# Antibody variants against a rhodanese domain-containing protein

The target is a rhodanese domain-containing protein from Pseudomonadota.

Target sequence: MITQIDIKDFTPSANKTIYDVRDEANYKAGHIEYAQNQPIETLDQALLDSTTGDVYVLCGGGTKAERACTLLNEIDPTRNIIHITGGTRGAKALGMPIISESDKS

Starting antibody Fv, numbered sequentially along each chain: VH: EVQLVQSGAEVKKPGSSVKVSCKASGGSFRISRTSWVRQAPGQGLEWMGGILPIFDYANYAQKFQGRVTITADESTSTAYMELSSLRSEDTAVYYCAREELRRHPKISWGQGTLVTVSS VL: NFMLTQPHSVSESPGKTVTISCTRSSGSITSKAVYWYQQRPGSAPTTVIYRASDRPSGVPDRFSGSIDSSSNSASLTISGLKTEDEADYYCQSYESRSGLMVFGGGTKLTVL

Backbone model:
Amino acid sequence: MITQIDIKDFTPSANKTIYDVRDEANYKAGHIEYAQNQPIETLDQALLDSTTGDVYVLCGGGTKAERACTLLNEIDPTRNIIHITGGTRGAKALGMPIISESDKS
Amino acid sequence: EVQLVQSGAEVKKPGSSVKVSCKASGGSFRISRTSWVRQAPGQGLEWMGGILPIFDYANYAQKFQGRVTITADESTSTAYMELSSLRSEDTAVYYCAREELRRHPKISWGQGTLVTVSS
Amino acid sequence: NFMLTQPHSVSESPGKTVTISCTRSSGSITSKAVYWYQQRPGSAPTTVIYRASDRPSGVPDRFSGSIDSSSNSASLTISGLKTEDEADYYCQSYESRSGLMVFGGGTKLTVL
């Protein structure tokens, strides 16, 4: 099933499965703590089976994340898929910690 | 087990169009990516575009943008690729390839469709 | 926006081991997005490795795949070579921004 949480109410944690579904360049330019980069093209049953519990999904503002949630729900209807509304842009606006990675060589 | 059956070989004149079908049996069509890949004689594999039916849109390689249309029909579990404004260099074997997302995520290949473009 | 470079050809004797490289020109190579295909003459391609190192059912365990992050490359290794392994081999990955498939140029394996 798919549920929602606004970014303002979300606390990133190492114990949570958090997917940032933006492309690698946008992810490296800035992402919330503990988020893994999982572009929509990487989403499959093997990825879900490597995790347990709830799956939190975000992107920049919401459109890619909404599509990703729809796909994950079709792959495994029994998992709780949680769309983090407001996304990375919302996190930045709230002053949440943002991890930036240097240019890849 | 996913099996892919493509439509038969076609001979076309320059300037015409061709539409190749790829019917799947088995698996979950809605959440399977179907890609179209061609191979000219003696050449390597070239991706043309693909579709994931749940999203109801296709993406295309820049080289084919404007000439190729990829569609999917969930009711018949069939994907289509239409290539317009055919030229002699479009002579190739056209493959569909499908990635099943709910099972062992490997790519399965259709048998290929030879399209010959000649005057 | 990147290329996958493979050697044009490799050859080796029956019973030996061969490794076919696949080097990505820009951006990081990732195991989740690397596939290897075998194409025998006159036939459609078949998948021998997915997600860089996983084998589909029916593919012998003498086929293996790996990633080397330091050289930004993937490798297909075939041990205990048999004459039936003579084929063209293609690596393939995805461009992460758009999901476009990118193929290597292919490698002709000759078993002498």

All structures and binding outcomes here come from computation, and none has been measured.

## Light-chain K32R/L100Y

Q: What happens when light-chain Lys32 in CDR-L1 becomes arginine and Leu100 in CDR-L3 becomes tyrosine?

A: Predicted affinity is higher. Lys32 hydrogen-bonds to target Gln38, whereas Arg32 only grazes target Glu41 and Thr42. Position 100 makes no lasting contact with either side chain. These contacts do not explain the gain, and neither mutation can be credited alone. This design becomes the template, the best so far and the basis for further mutations.

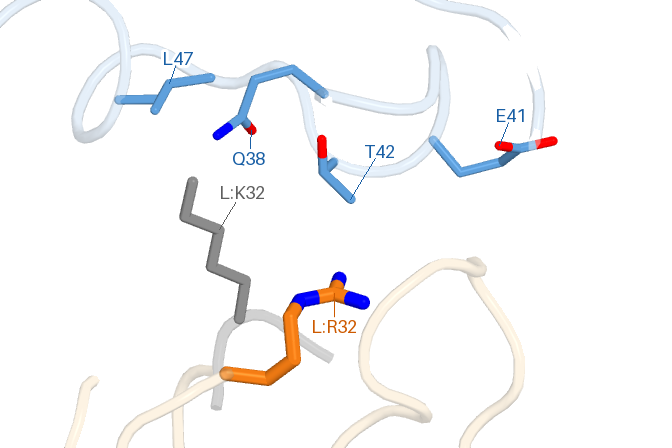
Light-chain K32R is shown with the old side chain in gray, the new one in orange, and target Gln38, Glu41, Thr42 and Leu47 in blue. In every panel, a dashed line is a polar contact in that particular model; a bond that most other predictions lack is treated as absent in the text.

## Heavy-chain R33Y

Q: How does tyrosine compare with heavy-chain Arg33 in CDR-H1?

A: The design ranks worse than the template. Arg33 donates a hydrogen bond to the backbone of target Glu41, which Tyr33 scarcely reaches. A flexible, positive side chain probably suits this acidic spot better than a rigid, neutral ring.

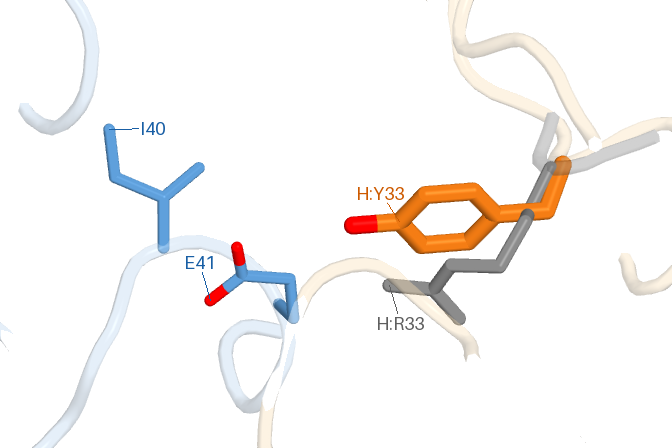
Heavy-chain R33Y is shown with target Ile40 and Glu41.

## Light-chain R97I

Q: What if light-chain Arg97 in CDR-L3 becomes isoleucine?

A: Predicted affinity is about the same, and the template keeps arginine. Arg97 rests against target Pro39, while Ile97 rests against target Asp23. The arginine forms no salt bridge in this template, so the exchange of packing partners may be roughly even.

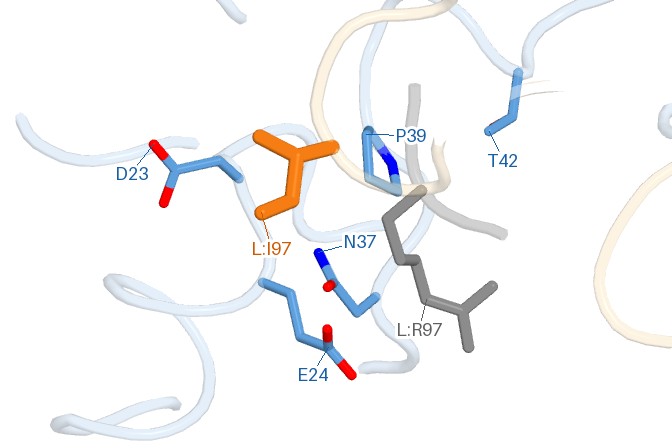
Light-chain R97I is shown with target Asp23, Glu24, Asn37, Pro39 and Thr42.

## Heavy-chain R33Y/P105S

Q: Suppose tyrosine at heavy-chain position 33 comes with serine in place of Pro105 in CDR-H3. What follows?

A: The pair ranks worse. The hydrogen bond to the backbone of target Glu41 is lost again, and neither proline nor serine at 105 holds a contact here. Since R33Y alone also ranks worse, it may account for the drop, with no evident rescue by serine.

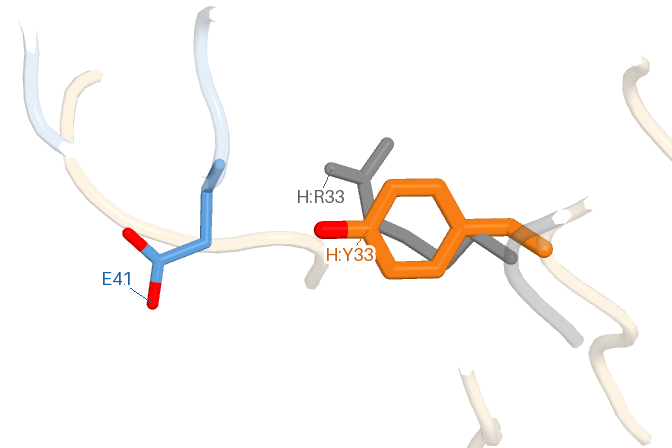
Heavy-chain R33Y is shown with target Glu41.

## Heavy-chain R30S

Q: What is the effect of serine at heavy-chain Arg30 in CDR-H1?

A: Predicted affinity is lower. Arg30 lies against Glu74 on a target helix and forms a salt bridge with it, while the short, neutral serine makes no stable contact. Heavy-chain Ile54 also loses its packing against target Thr70 and Leu71, suggesting that the charge pair helps seat nearby hydrophobic residues on this helix.

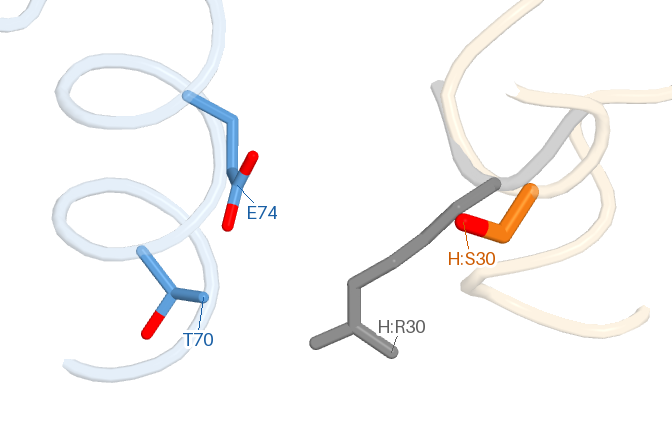
Heavy-chain R30S is shown with target Thr70 and Glu74.

## Heavy-chain R33E

Q: Where does a design with glutamate in place of heavy-chain Arg33 rank?

A: It ranks far worse. The antibody cannot be placed reliably on the target, so there are no new contacts to read. Glutamate cannot donate arginine's hydrogen bond to the backbone of target Glu41, and it probably repels that acidic residue. This would explain why it costs more than neutral tyrosine.

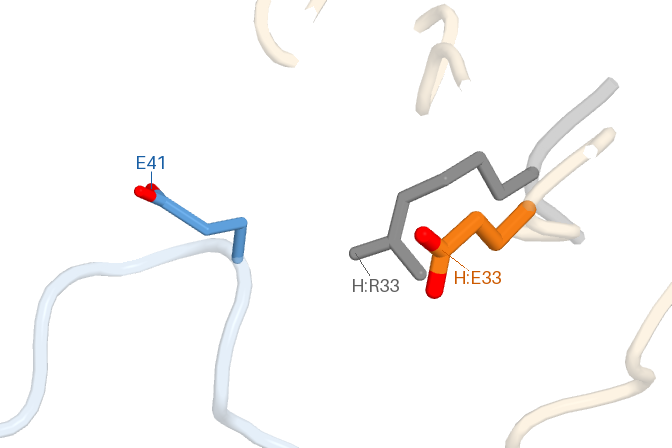
Heavy-chain R33E is shown with target Glu41.

## Light-chain A33L

Q: What does leucine do in place of light-chain Ala33 in CDR-L1?

A: Predicted affinity is higher, and A33L joins the template. Alanine has no persistent contact, but the longer leucine packs against target Glu41 and Thr42. The pose also shifts: light-chain Ser28 gains hydrogen bonds to target Glu24, and heavy-chain Tyr57 settles against target Arg67. Among the losses are heavy-chain Arg33's bond to the target backbone and heavy-chain Phe55's contact with target Ile40. The benefit may come from both the added packing and the new seating.

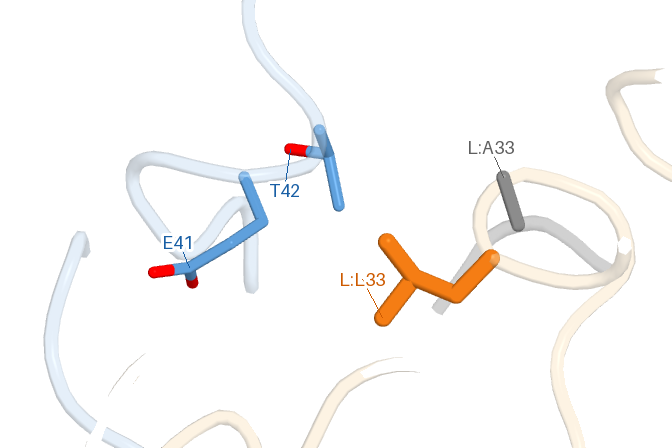
Light-chain A33L is shown with target Glu41 and Thr42, with the old binder laid onto the new pose.

## Heavy-chain R103K

Q: Does it matter whether heavy-chain position 103 in CDR-H3 is arginine or lysine?

A: The two rank about level, so Arg103 stays. Both hydrogen-bond to target Gln45 through their own backbone, which probably explains why swapping one long, positive side chain for another changes little.

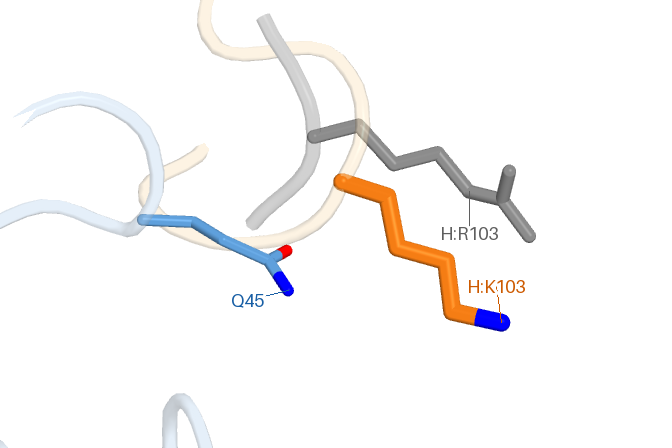
Heavy-chain R103K is shown with target Gln45.

## Light-chain R32I

Q: How does the template respond to isoleucine at light-chain Arg32?

A: Predicted affinity is much lower. In the current template, Arg32 forms a salt bridge with target Asp44, hydrogen-bonds to the backbone of target Thr42, and lies against Thr42 and Leu47. Isoleucine keeps none of this. Heavy-chain Glu99 also ends up near target Asp44, so the mutation seems to trade attraction for repulsion.

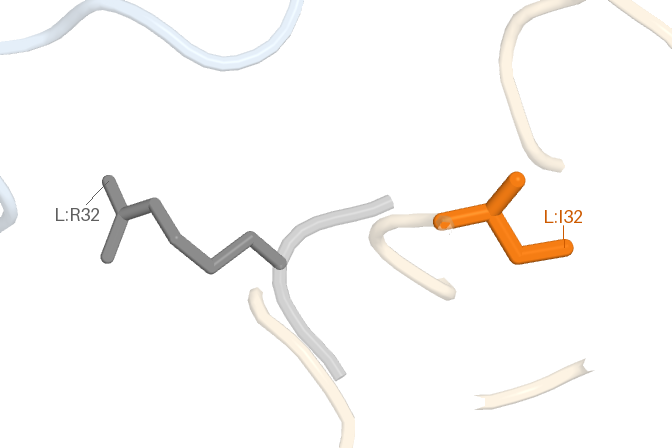
Light-chain R32I is shown with the old binder laid onto the new pose and no target residue close enough to draw.

## Heavy-chain L101F

Q: What happens with phenylalanine at heavy-chain Leu101 in CDR-H3?

A: The design ranks far worse, and its modelled pose is unreliable. Leu101 nestles against target Asp44 and Leu71 while its backbone hydrogen-bonds to that of target Gln45. A bulkier ring may not fit while the backbones stay this close.

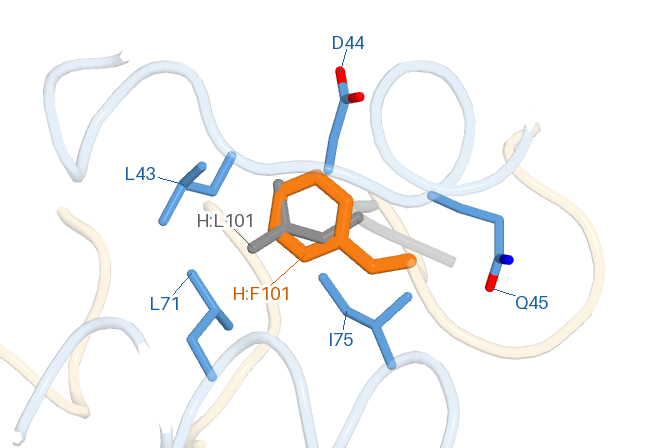
Heavy-chain L101F is shown with target Leu43, Asp44, Gln45, Leu71 and Ile75.

## Light-chain S96P

Q: What if light-chain Ser96 in CDR-L3 becomes proline?

A: Predicted affinity is lower. Both residues sit against target Asp23 and Pro39, so the contacts offer no explanation. Proline restricts the backbone and removes its amide hydrogen, which could disfavor the loop shape used here.

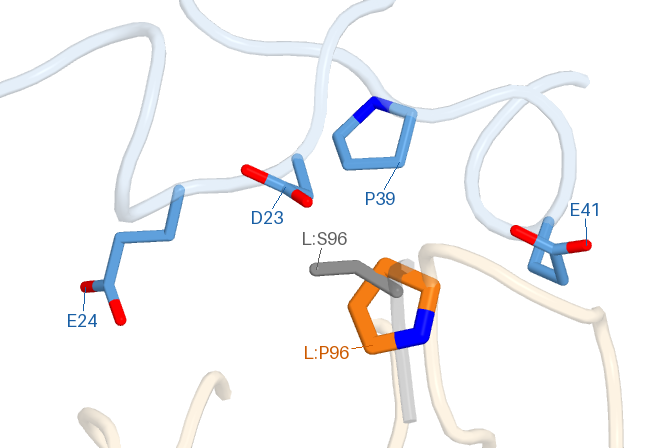
Light-chain S96P is shown with target Asp23, Glu24, Pro39 and Glu41.

## Light-chain A52G

Q: What is the effect of glycine at light-chain Ala52 in CDR-L2?

A: This design ranks better and becomes the template. Neither residue engages the target consistently, so direct contacts do not account for the gain. Glycine allows more backbone conformations and might help neighboring light-chain Arg51 sit comfortably, but that is conjecture.

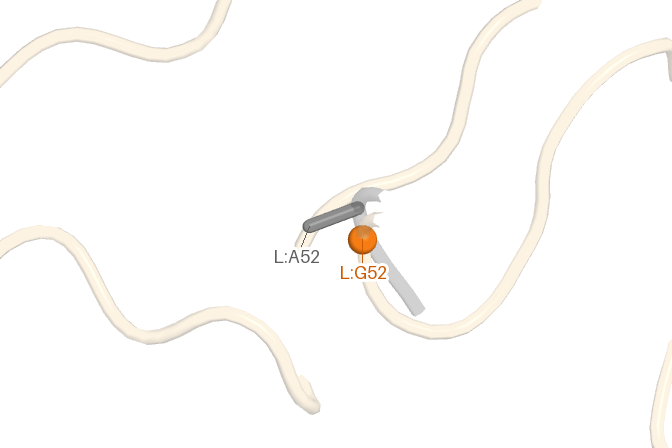
Light-chain A52G is shown with no target residue close enough to draw.

## Heavy-chain L101Q / light-chain S28R

Q: How does a design fare with glutamine at heavy-chain Leu101 and arginine at light-chain Ser28 in CDR-L1?

A: It ranks far worse, with no dependable pose. In the template, Leu101 touches target Asp44, Leu71 and Ile75, while Ser28 hydrogen-bonds to target Glu24 and Lys28. Glutamine may be too polar for the first site, and arginine may crowd the second or repel the lysine. Their effects cannot be separated.

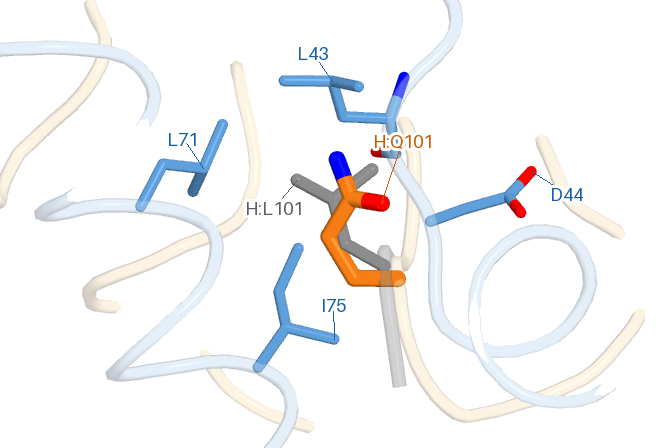
Heavy-chain L101Q is shown with target Leu43, Asp44, Leu71 and Ile75.

## Light-chain S96R

Q: What does arginine do at light-chain Ser96?

A: Predicted affinity is much lower. Serine fits against target Asp23 and Pro39, whereas arginine merely brushes target Glu24, Asn37, Pro39 and Glu41. Light-chain Arg32 and Arg51 also lose their packing against target Thr42. Despite the acidic surroundings, the extra bulk probably disturbs the fit more than the charge helps.

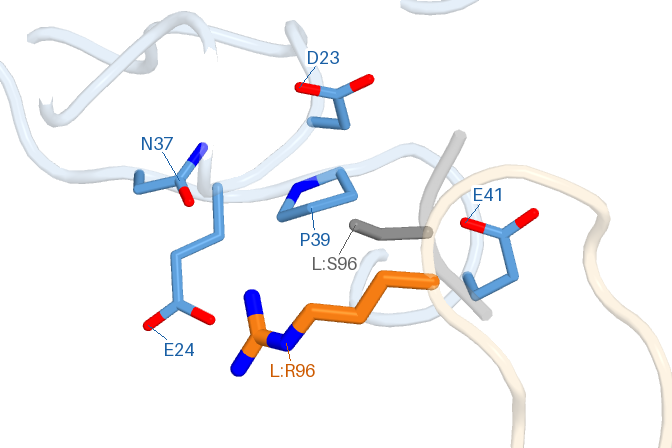
Light-chain S96R is shown with target Asp23, Glu24, Asn37, Pro39 and Glu41.

## Light-chain R51S

Q: How does serine compare with light-chain Arg51 in CDR-L2?

A: The serine design ranks far worse. Arg51 forms a salt bridge with target Asp44, hydrogen-bonds to the backbone of target Glu41 and leans on target Thr42. Serine loses all of these, presumably because it lacks both the reach and the charge.

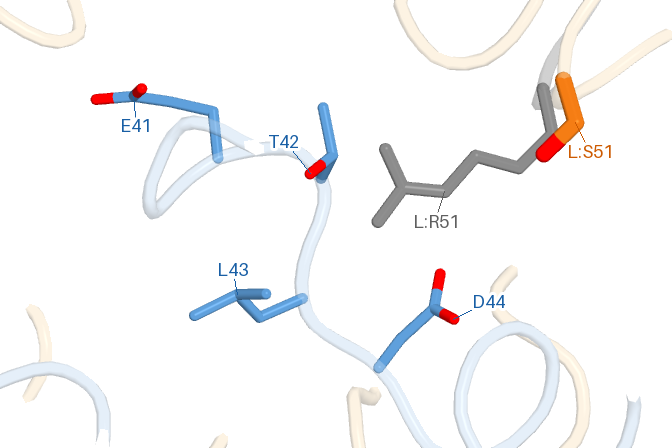
Light-chain R51S is shown with target Glu41, Thr42, Leu43 and Asp44.

## Light-chain S96P on the Gly52 template

Q: What does proline at light-chain Ser96 do now that the template carries A52G?

A: Predicted affinity is much lower, a larger drop than before. Pro96 keeps serine's contact with target Pro39 but this time loses target Asp23, which may contribute. The cost of a mutation can depend on the template that receives it.

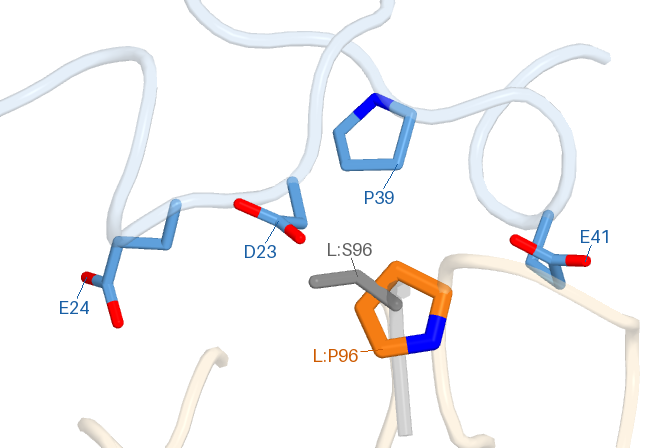
Light-chain S96P is shown with target Asp23, Glu24, Pro39 and Glu41.

## Light-chain R51T/R97Y

Q: What follows when light-chain Arg51 becomes threonine and Arg97 becomes tyrosine?

A: The pair ranks far worse. Thr51 gives up the contacts with target Glu41, Thr42 and Asp44. Arg97 now has a salt bridge with target Asp23, which Tyr97 exchanges for packing against target Lys64. Heavy-chain Lys106 picks up a salt bridge with target Asp44, but heavy-chain Leu101 and Pro105 stop packing there. Given R51S, losing Arg51 could suffice to explain the drop, and tyrosine's share is unknown.

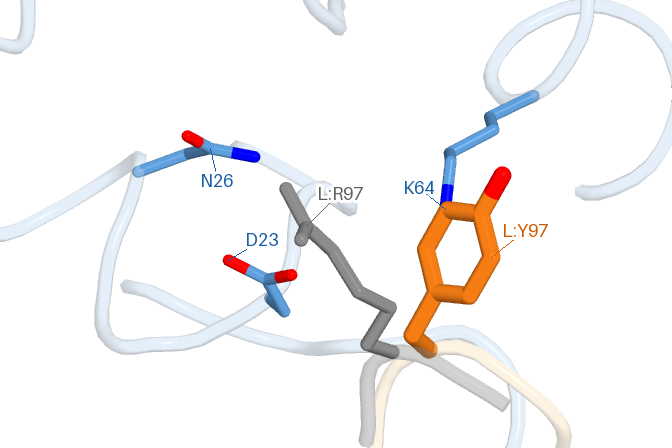
Light-chain R97Y is shown with target Asp23, Asn26 and Lys64.

## Light-chain K32R/A33L/A52G/L100Y

The best design overall carries these four mutations and an unchanged heavy chain. Its predicted affinity is much higher than that of the starting design, and its interface is modelled with confidence.

Final sequence: VH: EVQLVQSGAEVKKPGSSVKVSCKASGGSFRISRTSWVRQAPGQGLEWMGGILPIFDYANYAQKFQGRVTITADESTSTAYMELSSLRSEDTAVYYCAREELRRHPKISWGQGTLVTVSS VL: NFMLTQPHSVSESPGKTVTISCTRSSGSITSRLVYWYQQRPGSAPTTVIYRGSDRPSGVPDRFSGSIDSSSNSASLTISGLKTEDEADYYCQSYESRSGYMVFGGGTKLTVL

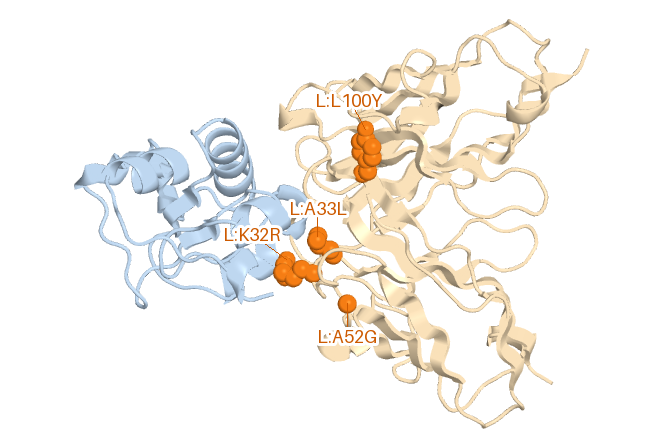
The whole final complex is shown with the target in pale blue, the binder in pale orange, and side chains that differ from the start as orange spheres.

## What the target wants from a binder

The predictions favor long, positive side chains facing the target stretch from Glu41 to Asp44. Light-chain Arg32 and Arg51 both pair with Asp44 and bond to the target backbone, and light-chain Leu33 adds packing beside them. Glycine is favored over alanine at light-chain position 52, for reasons the contacts leave open.

Along the target helix from Arg67 to Ile75, the favored design uses hydrophobic packing from heavy-chain Ile31, Leu52, Ile54, Phe55 and Tyr57, though these positions are never varied. Heavy-chain Arg30 supplies a positive partner for target Glu74, and heavy-chain Leu101 spans from this helix to target Asp44 with a medium-sized aliphatic side chain. Near target Asp23, Glu24 and Pro39, the predictions favor a small serine at light-chain position 96 and, less certainly, at 28.

They argue against removing the arginines that face target Asp44 and Glu74, placing tyrosine or especially glutamate at heavy-chain position 33, enlarging heavy-chain Leu101 to phenylalanine, and putting proline or arginine at light-chain position 96.